Designing a minibinder against a YecA family protein

The binder covers a largely helical surface on a YecA family protein from Hahella. Alanines, leucines and an isoleucine give this surface a nonpolar character, while glutamates scattered around them add negative charge.

Target sequence: MKELEQLLTASAIQDANWASDLLAHMTTDDDDAVEAANEACSAILAHPDAIAHPRWPELVEAAINASRDFEDVAEEVYGERISFEDDEGGLCQGFDGYSTTYSVALLLGEKTTRAHPQWFDLVLALMDFSDCSEHQAPVVEETILPAILDNYPQWDQLIPHVLEFDAHTFIGDLLPLPQVLSHPDLMQWVEPLTSYRMMVDAVVHPDVAAHERWRELALLVNGDPSIRSYSEYPALQKLLQERGLE

Starting minibinder, 65 residues: MIITLKELKEILKEIVSGIDNPLEAFFQLFAALKELKLDENDPDYSPRGIRRAVFETFRAFIFSQ

Predicted starting complex, target first:
């Protein structure tokens, strides 16, 4: 088995055992070695020759599964600490540990990877691996958002999955996009979200409020009686009154 | 040291410019981040801009090999 540093060059991709040797590094039981392999492998997997390799989907899936919650690694990489509750109910400080998942999200956000016929399924696998909302935002922001901005032909097929995965990041980051606002399924996507506090804020967002479909969206959201008690509602009410709708 | 995202990308490129070993390049890029912080007033600021810059720099290093 070649050493990892010998596998991380463009010429190594052509070697008969490249994929097998890379997989061996990504599946070792040494946590420090797995973390280094995952981060470094995500970069070589962006190479055009790697994307063309018949085992590329297998290598990307291995990188997804090798992602780790390493509090020490997240602290070292980001240099910030957050407070959260551990599995035992104690308060602790550290990153959420999704820094290793972030490299895979960046890989699948690369335009060149979207041409691969298994790209869509690999993005679904990445979302299935991510297990809570504060860890899901990087996947939406680094993988899904670029696909929408680049008009990836099947981007709208991702939206139902994003809504189940992280509806808050959809409302915050994706909904204001022209591609999303002009989509024929917009109302279908938003209808289950009308009671969200963030949805009330989203409707008064300048990009949404300037859009030709704003009236349709604002009336849908305002039709949900649950929002009347939200602290966000007065801003929506004011805008509706200014525009002659209430 | 507080720097812009553009300055960070330039520093990361310099760090790897004399390195042949891709794992050494990777660890040098990550080690440098302990002393650097992004200026939140930078028009190009992104909360995740450091990690994106490291990934893009390392990818460019790999492609040049």
């Amino acid at each position: 088995m070649k050493e990892l540093e010998q596998l991380l060059t463009a010429s190594a991709i052509q070697d008969a055992n490249w994929a097998s040797d890379l997989l061996a590094h990504m599946t070792t039981d040494d946590d420090d070695a797995v973390e280094a392999a995952n981060e470094a492998c995500s970069a070589i997997l962006a190479h055009p020759d790697a994307i063309a390799h018949p085992r590329w989907p297998e290598l990307v899936e291995a990188a997804i599964n090798a992602s780790r919650d390493f509090e020490d690694v997240a602290e070292e990489v980001y240099g910030e600490r957050i407070s959260f509750e551990d599995d035992e109910g104690g308060l602790c400080q550290g990153f959420d540990g999704y820094s290793t998942t972030y490299s895979v999200a960046l890989l699948l956000g690369e335009k060149t990877t979207r041409a691969h016929p298994q790209w869509f399924d690999l993005v679904l696998a990445l979302m299935d691996f991510s297990d809570c909302s504060e860890h899901q935002a990087p996947v939406v922001e680094e993988t899904i958002l670029p696909a929408i901005l680049d008009n990836y032909p099947q981007w709208d097929q991702l939206i139902p999955h994003v809504l189940e995965f992280d509806a808050h990041t959809f409302i915050g980051d994706l909904l204001p996009l022209p591609q999303v606002l002009s989509h024929p399924d917009l109302m279908q996507w938003v209808e289950p979200l009308t009671s969200y506090r963030m949805m009330v804020d989203a409707v008064v967002h300048p990009d949404v409020a300037a859009h030709e479909r704003w009236r349709e969206l604002a009336l849908l959201v305002n039709g949900d009686p649950s929002i009347r008690s939200y602290s966000e509602y007065p801003a929506l009410q004011k805008l509706l009154q200014e525009r002659g709708l209430e | 040291m507080i720097i812009t995202l553009k300055e960070l990308k330039e520093i990361l490129k310099e760090i790897v410019s004399g390195i042949d070993n891709p794992l050494e390049a990777f660890f040098q890029l990550f080690a440098a981040l302990k002393e650097l912080k992004l200026d939140e007033n930078d028009p190009d600021y992104s909360p995740r801009g450091i990690r994106r810059a490291v990934f893009e720099t390392f990818r460019a290093f790999i492609f040049s090999q």

All structures and binding outcomes here are computed predictions, with no experimental measurement behind them.

At the start, the binder's second helix rests against target residues including Leu4, Leu8 and Ala36. Its third helix lays Phe55, Phe58, Ile62 and Phe63 along the target's stretch from Ala40 to Pro48. Binder Arg48, Arg51, Arg52 and Arg59 form salt bridges with target Glu141, Glu39, Glu142 and Glu110, respectively. Each mutant makes substitutions in the incumbent, the best binder design so far, and is ranked against it.

1. Q: What happens with phenylalanine in place of Arg48 and histidine in place of Phe63? A: The mutant ranks worse, and the starting design stays. In the incumbent, loop residue Arg48 pairs with target Glu141, while Phe63 rests on target Ala46, His47 and Pro48. The mutant has no reliable predicted placement, so either loss could be responsible.

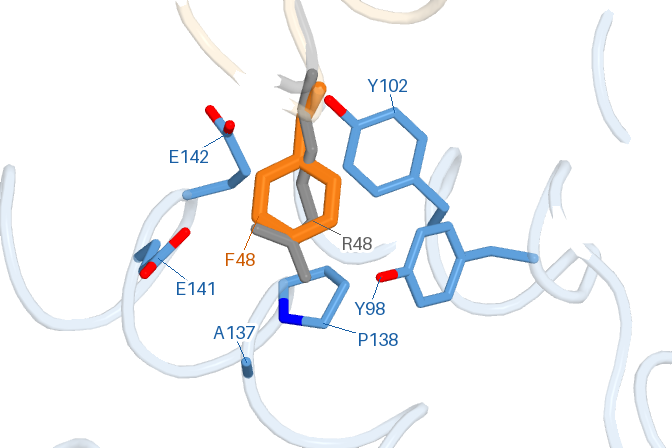
Phenylalanine in place of Arg48, with the old side chain gray, the new one orange, and target residues including Tyr102, Pro138 and Glu141 blue. Throughout, dashed lines are the polar contacts of just the one model drawn; only those that persist from model to model count as bonds in the text.

2. Q: How about glutamate in place of Arg48 and lysine in place of Arg59? A: This pair ranks better and is carried forward. Glu48 gives up the salt bridge and only grazes the target, while Lys59 keeps arginine's contacts with target Ala46 and Glu110. Elsewhere, binder Phe30 meets target Phe70, and binder Glu56 comes near the similarly charged target Glu110. These contacts do not clearly explain the gain.

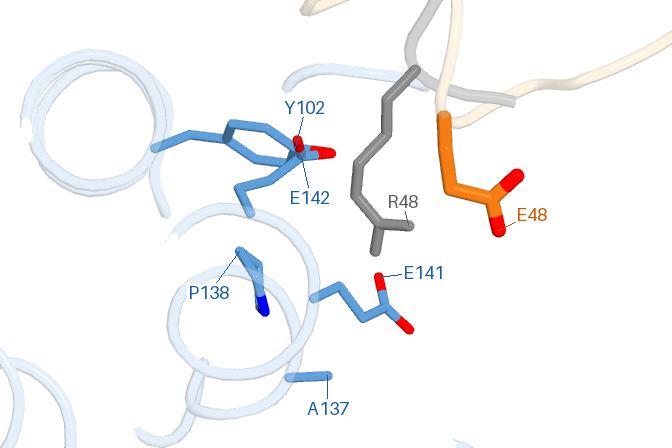
Glutamate in place of Arg48, beside target Tyr102, Glu141 and Glu142.

3. Q: What follows from leucine in place of both Glu56 and Phe63? A: The result ranks far worse. Removing Glu56 should relieve repulsion from target Glu110, but removing Phe63 takes a broad ring away from target Ala46, His47 and Pro48. The ring may matter more, although the new contacts are too uncertain to tell.

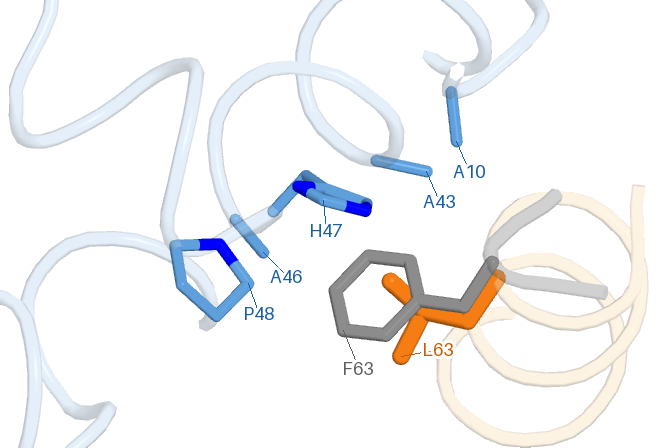
Leucine in place of Phe63, near target Ala46, His47 and Pro48.

4. Q: Where does a mutant land with lysine in place of Ile50, asparagine in place of Arg52 and tyrosine in place of Phe63? A: It ranks far worse, with no dependable binding arrangement. The incumbent's Ile50 sits against target Leu91 and Phe95, a plausibly poor home for a charge. Asparagine cannot reproduce Arg52's salt bridge to target Glu142, and tyrosine adds a hydroxyl to accommodate. Any of these third-helix substitutions could contribute.

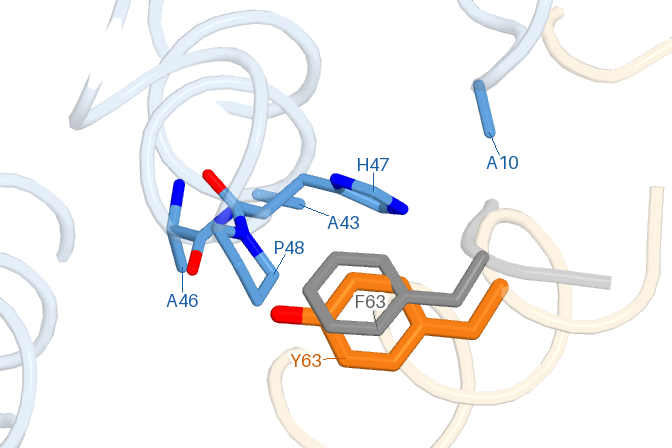
Tyrosine in place of Phe63, with target Ala46, His47 and Pro48.

5. Q: What about histidine in place of both Glu56 and Lys59, plus tryptophan in place of Ile62? A: This also ranks far worse. Histidine is mostly uncharged at neutral pH, making it a doubtful stand-in for Lys59 opposite target Glu110. Tryptophan may be too large where Ile62 meets target Leu8 and Ile44. Both ideas are inferences, since the mutant's placement is unresolved.

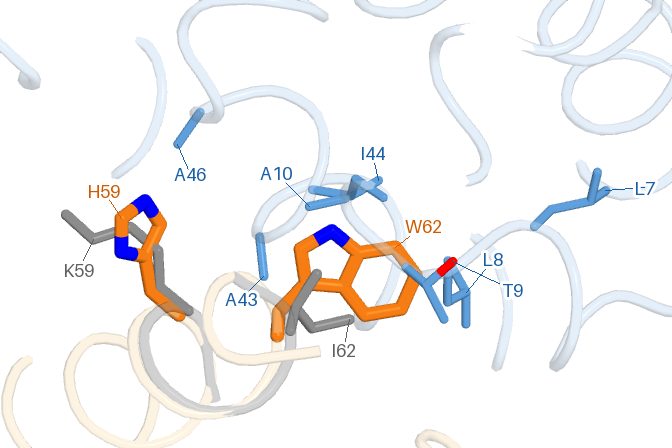
Tryptophan in place of Ile62 and histidine in place of Lys59, overlaid on the earlier design's pose near target Leu8, Ile44 and Ala46.

6. Q: How does the design respond to glycine in place of Lys37 and alanine in place of Ile62? A: It ranks about the same, so the incumbent stays. Lys37's hydrogen bond to the target's Asp87 backbone disappears, and Ala62 trades side-chain packing for a backbone hydrogen bond with target Ala10. The binder shifts: its Gln65 gains a hydrogen bond to target Ser11, while its Phe30 and Arg52 leave target Phe70 and Leu106. Gains and losses may cancel.

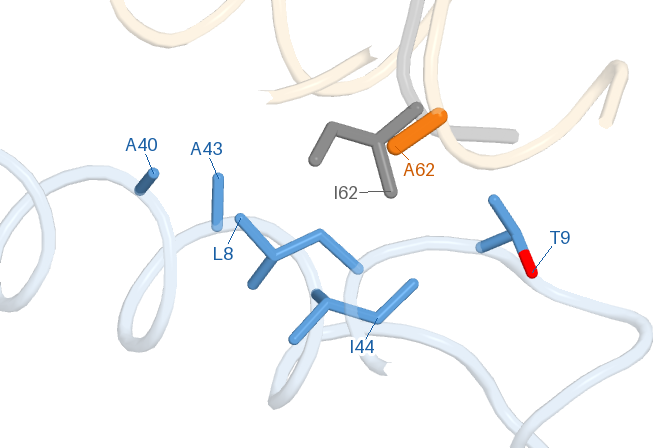
Alanine in place of Ile62, near target Leu8, Thr9 and Ile44.

7. Q: What comes of isoleucine in place of Leu36 and phenylalanine in place of Lys59? A: The pair ranks far worse. Leu36, on a binder strand, holds target Leu91 through packing and a backbone hydrogen bond, which isoleucine's different branching might disturb. Phenylalanine lacks the charge that pairs Lys59 with target Glu110. No trustworthy structure of the mutant complex is available to check either explanation.

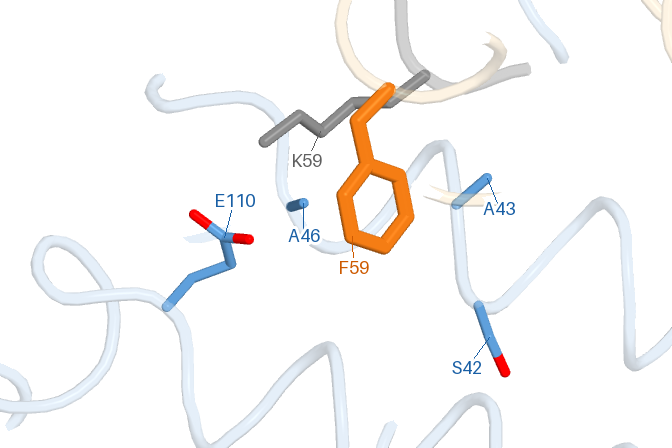
Phenylalanine in place of Lys59, beside target Ala46 and Glu110.

8. Q: And lysine in place of Leu23 with arginine in place of Lys34? A: This mutant ranks far worse and cannot be placed with confidence. On the incumbent's second helix, Leu23 nestles against target Leu4, Glu5 and Leu8, and Lys34 touches target Cys92. Putting a charge among leucines seems the likelier problem, though the two substitutions are not tested apart.

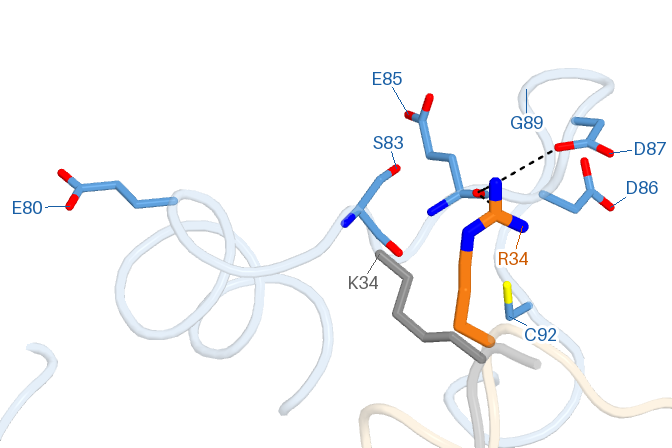
Arginine in place of Lys34, with target Glu85, Asp87 and Cys92.

9. Q: What is the effect of threonine in place of Arg52 and leucine in place of Ile62? A: The design ranks worse. Short, neutral Thr52 loses the salt bridge to target Glu142 and most contact with target Leu106, and binder Phe30 leaves target Phe70. Leu62 still meets target Leu8 and Ile44 and adds Ala43. Losing arginine is the more visible cost, but leucine may share the blame.

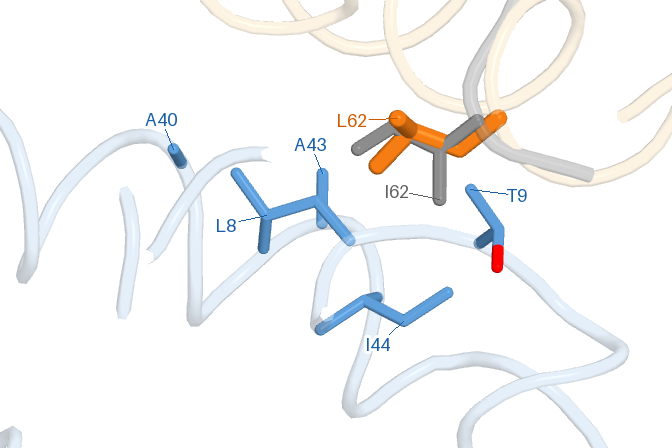
Leucine in place of Ile62, among target Leu8, Ala43 and Ile44.

10. Q: How do tryptophan in place of Phe30, asparagine in place of Phe58 and leucine in place of Phe63 fare? A: Together they rank far worse. Trp30 keeps target Phe70 and Tyr78 and adds Phe95. However, Asn58 loses target Ala40 and scarcely reaches Ala43, Leu63 retains only target His47, and binder Pro22 leaves target Glu5. Thinner packing along the third helix probably outweighs anything tryptophan offers.

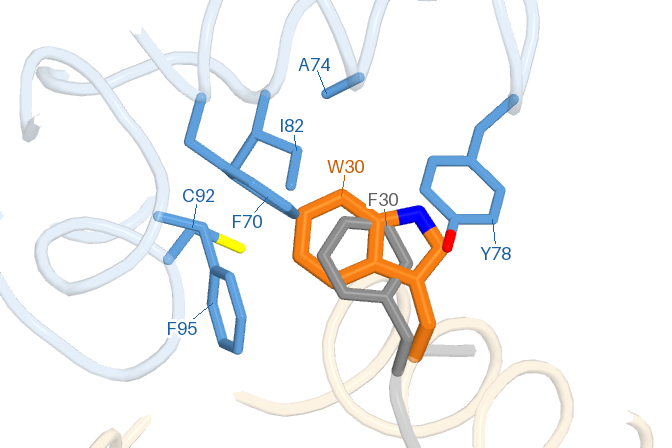
Tryptophan in place of Phe30, near target Phe70, Tyr78 and Phe95.

11. Q: What happens with tyrosine in place of Phe30 and methionine in place of Phe58? A: The mutant ranks better and becomes the incumbent. Tyr30 keeps target Tyr78 and exchanges Phe70 for Ile82 and Phe95. Met58 only brushes target Ala43, and binder Ile62 loses target Leu8. The ring's new seat may help, but with packing lost elsewhere, the contacts explain the improvement only partly.

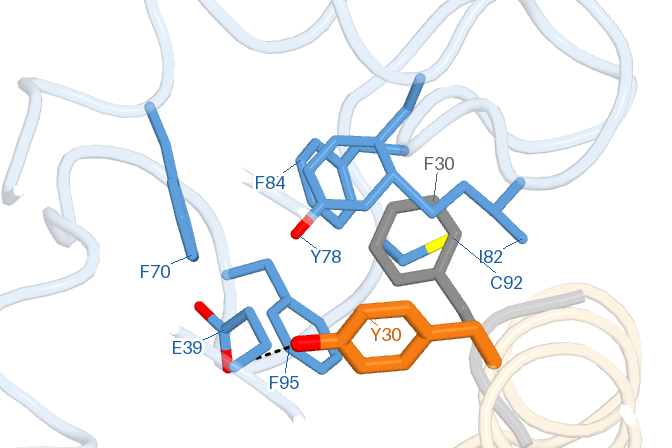
Tyrosine in place of Phe30, with target Tyr78, Ile82 and Phe95.

12. Q: What about glutamate in place of Leu33 and leucine in place of Ile62? A: This combination ranks worse. Leu33, on the second helix, lies against target Phe95, whereas Glu33 finds no lasting partner. Leu62 keeps target Ala43 and Ile44 while swapping Thr9 for Leu8. Binder Met58 settles onto target Ala43, but binder Glu48 approaches target Glu141. Lost packing, altered shape or charge repulsion could each play a part.

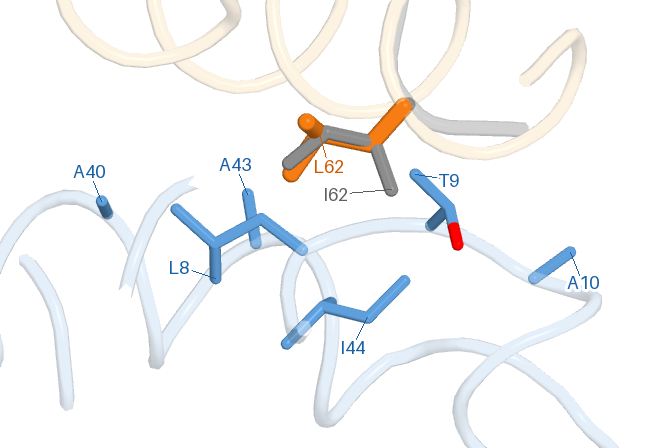
Leucine in place of Ile62, beside target Leu8, Thr9, Ala43 and Ile44.

13. Q: Where do asparagine in place of Leu38 and glutamate in place of Arg52 leave the design? A: It ranks far worse. Strand position 38 loses its packing and backbone hydrogen bond with target Gln93. Glu52 hardly reaches target Leu106 and has the same charge as arginine's former partner, target Glu142. New packing between binder Glu48 and target Tyr102 apparently does not compensate.

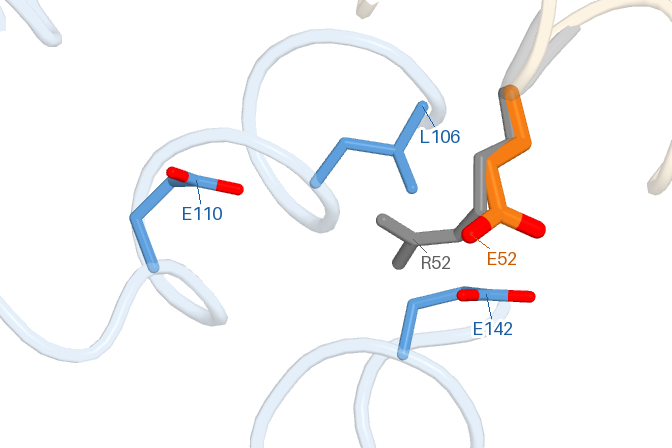
Glutamate in place of Arg52, near target Leu106, Glu110 and Glu142.

14. Q: How does histidine in place of Tyr30 perform alongside serine in place of Leu38? A: The pair ranks worse. His30 hydrogen-bonds to target Glu39 but gives up tyrosine's nonpolar contacts. Ser38 lets go of target Gln93, and binder Glu48 again nears target Glu141. Both mutants that replace Leu38 lose ground, hinting that its contact is useful.

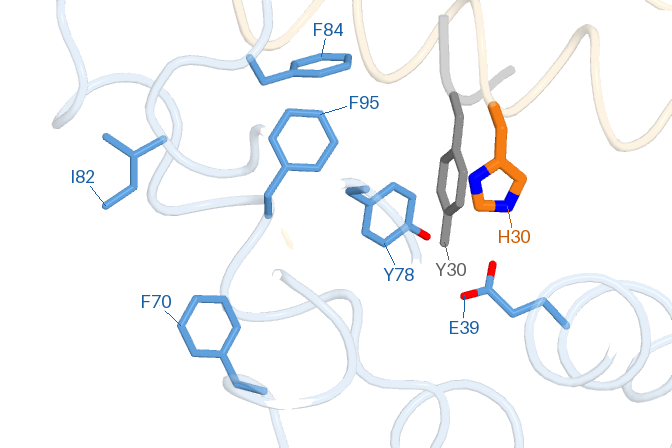
Histidine in place of Tyr30, with target Glu39, Tyr78 and Phe95.

15. Q: What follows from phenylalanine in place of both Tyr30 and Ile62? A: The mutant ranks far worse. Its contacts offer little explanation: Phe30 meets target Phe70, Ile82, Cys92 and Phe95, and Phe62 meets target Leu8, Ala40, Ala43 and Ile44. The binder also gains contacts with target Leu91, though its Asn21 leaves target Glu5. Since earlier incumbents carry Phe30, bulk at position 62 is a reasonable suspect.

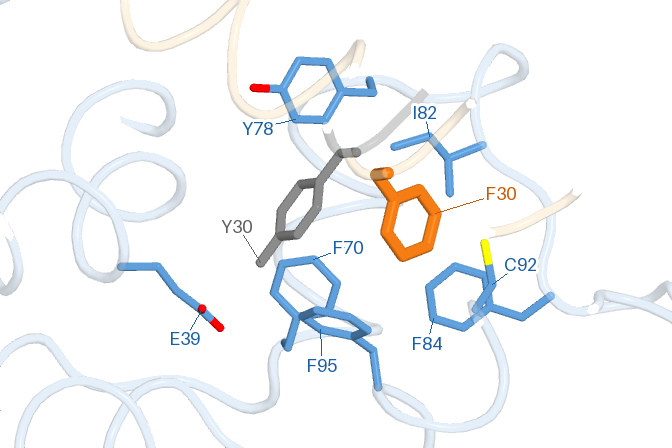
Phenylalanine in place of Tyr30, among target Phe70, Ile82, Cys92 and Phe95.

16. Q: What comes of lysine in place of Tyr30, glutamate in place of Leu33 and glycine in place of Glu48? A: This mutant ranks better, and all three substitutions are kept. Lys30 forms a salt bridge with target Glu39, taking over from binder Arg51, which gains a hydrogen bond to target Ser99. Positions 30 and 33 leave target Phe95, and Gly48 loses a backbone hydrogen bond to target Tyr102. Binder Met58 gains target Ala43 as binder Phe55 loses it, and binder Gln65 leaves target Thr9. The new charge pair may help, as may removing an acid near target Glu141, but neither is isolated.

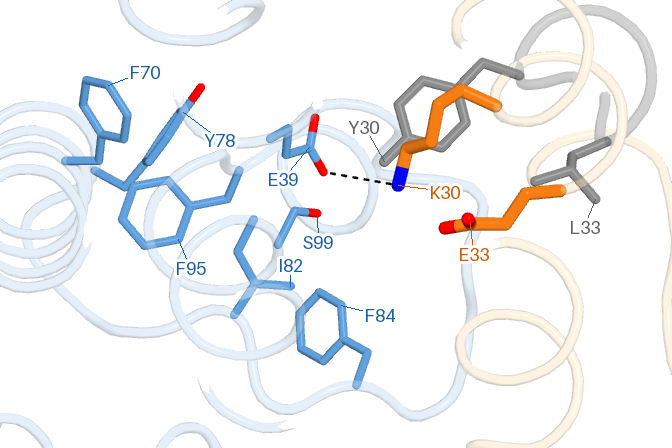
Lysine in place of Tyr30 and glutamate in place of Leu33, near target Glu39, Tyr78 and Phe95.

Mutant 16 is the overall best. It ranks far better than the start and has a confidently predicted interface, carrying Lys30, Glu33, Gly48, Met58 and Lys59 as its substitutions.

Final sequence: MIITLKELKEILKEIVSGIDNPLEAFFQLKAAEKELKLDENDPDYSPGGIRRAVFETMKAFIFSQ

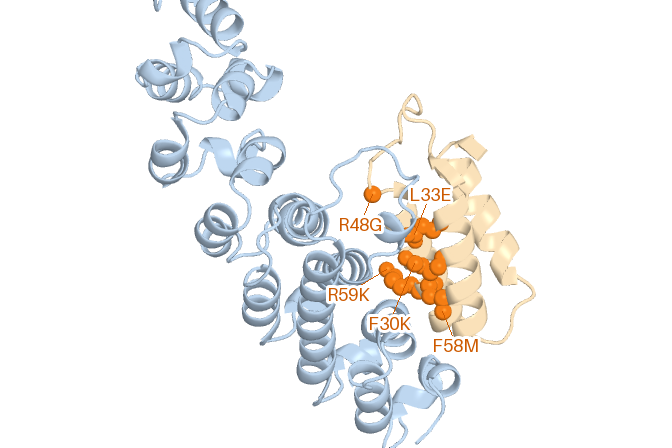
The whole final complex, with the target pale blue, the binder pale orange and side chains that differ from the start as orange spheres.

What does this target want from a binder? The predictions favor nonpolar side chains fitted along its helices. Binder Pro22 and Leu23 cover target Leu8 and Leu4, binder Phe26 and Phe27 cover target Ala40 and Ala36, and binder Phe55 lies on target Leu106. Farther along the binder, methionine at 58, isoleucine at 62 and phenylalanine at 63 suit the target's stretch from Ala43 to Pro48.

Around that packing, the predictions favor long, positive side chains facing glutamates: binder Lys30, Arg52 and Lys59 pair with target Glu39, Glu142 and Glu110. Binder position 48 can do without a salt bridge, or indeed any side chain.

Because every mutant combines substitutions, the cautions are patterns rather than proofs. On the binder, the predictions disfavor replacing Phe63, Arg52 or Leu38, putting rings at 59 or 62, and introducing lysine at 23 or 50. Extra contacts alone do not ensure stronger predicted binding.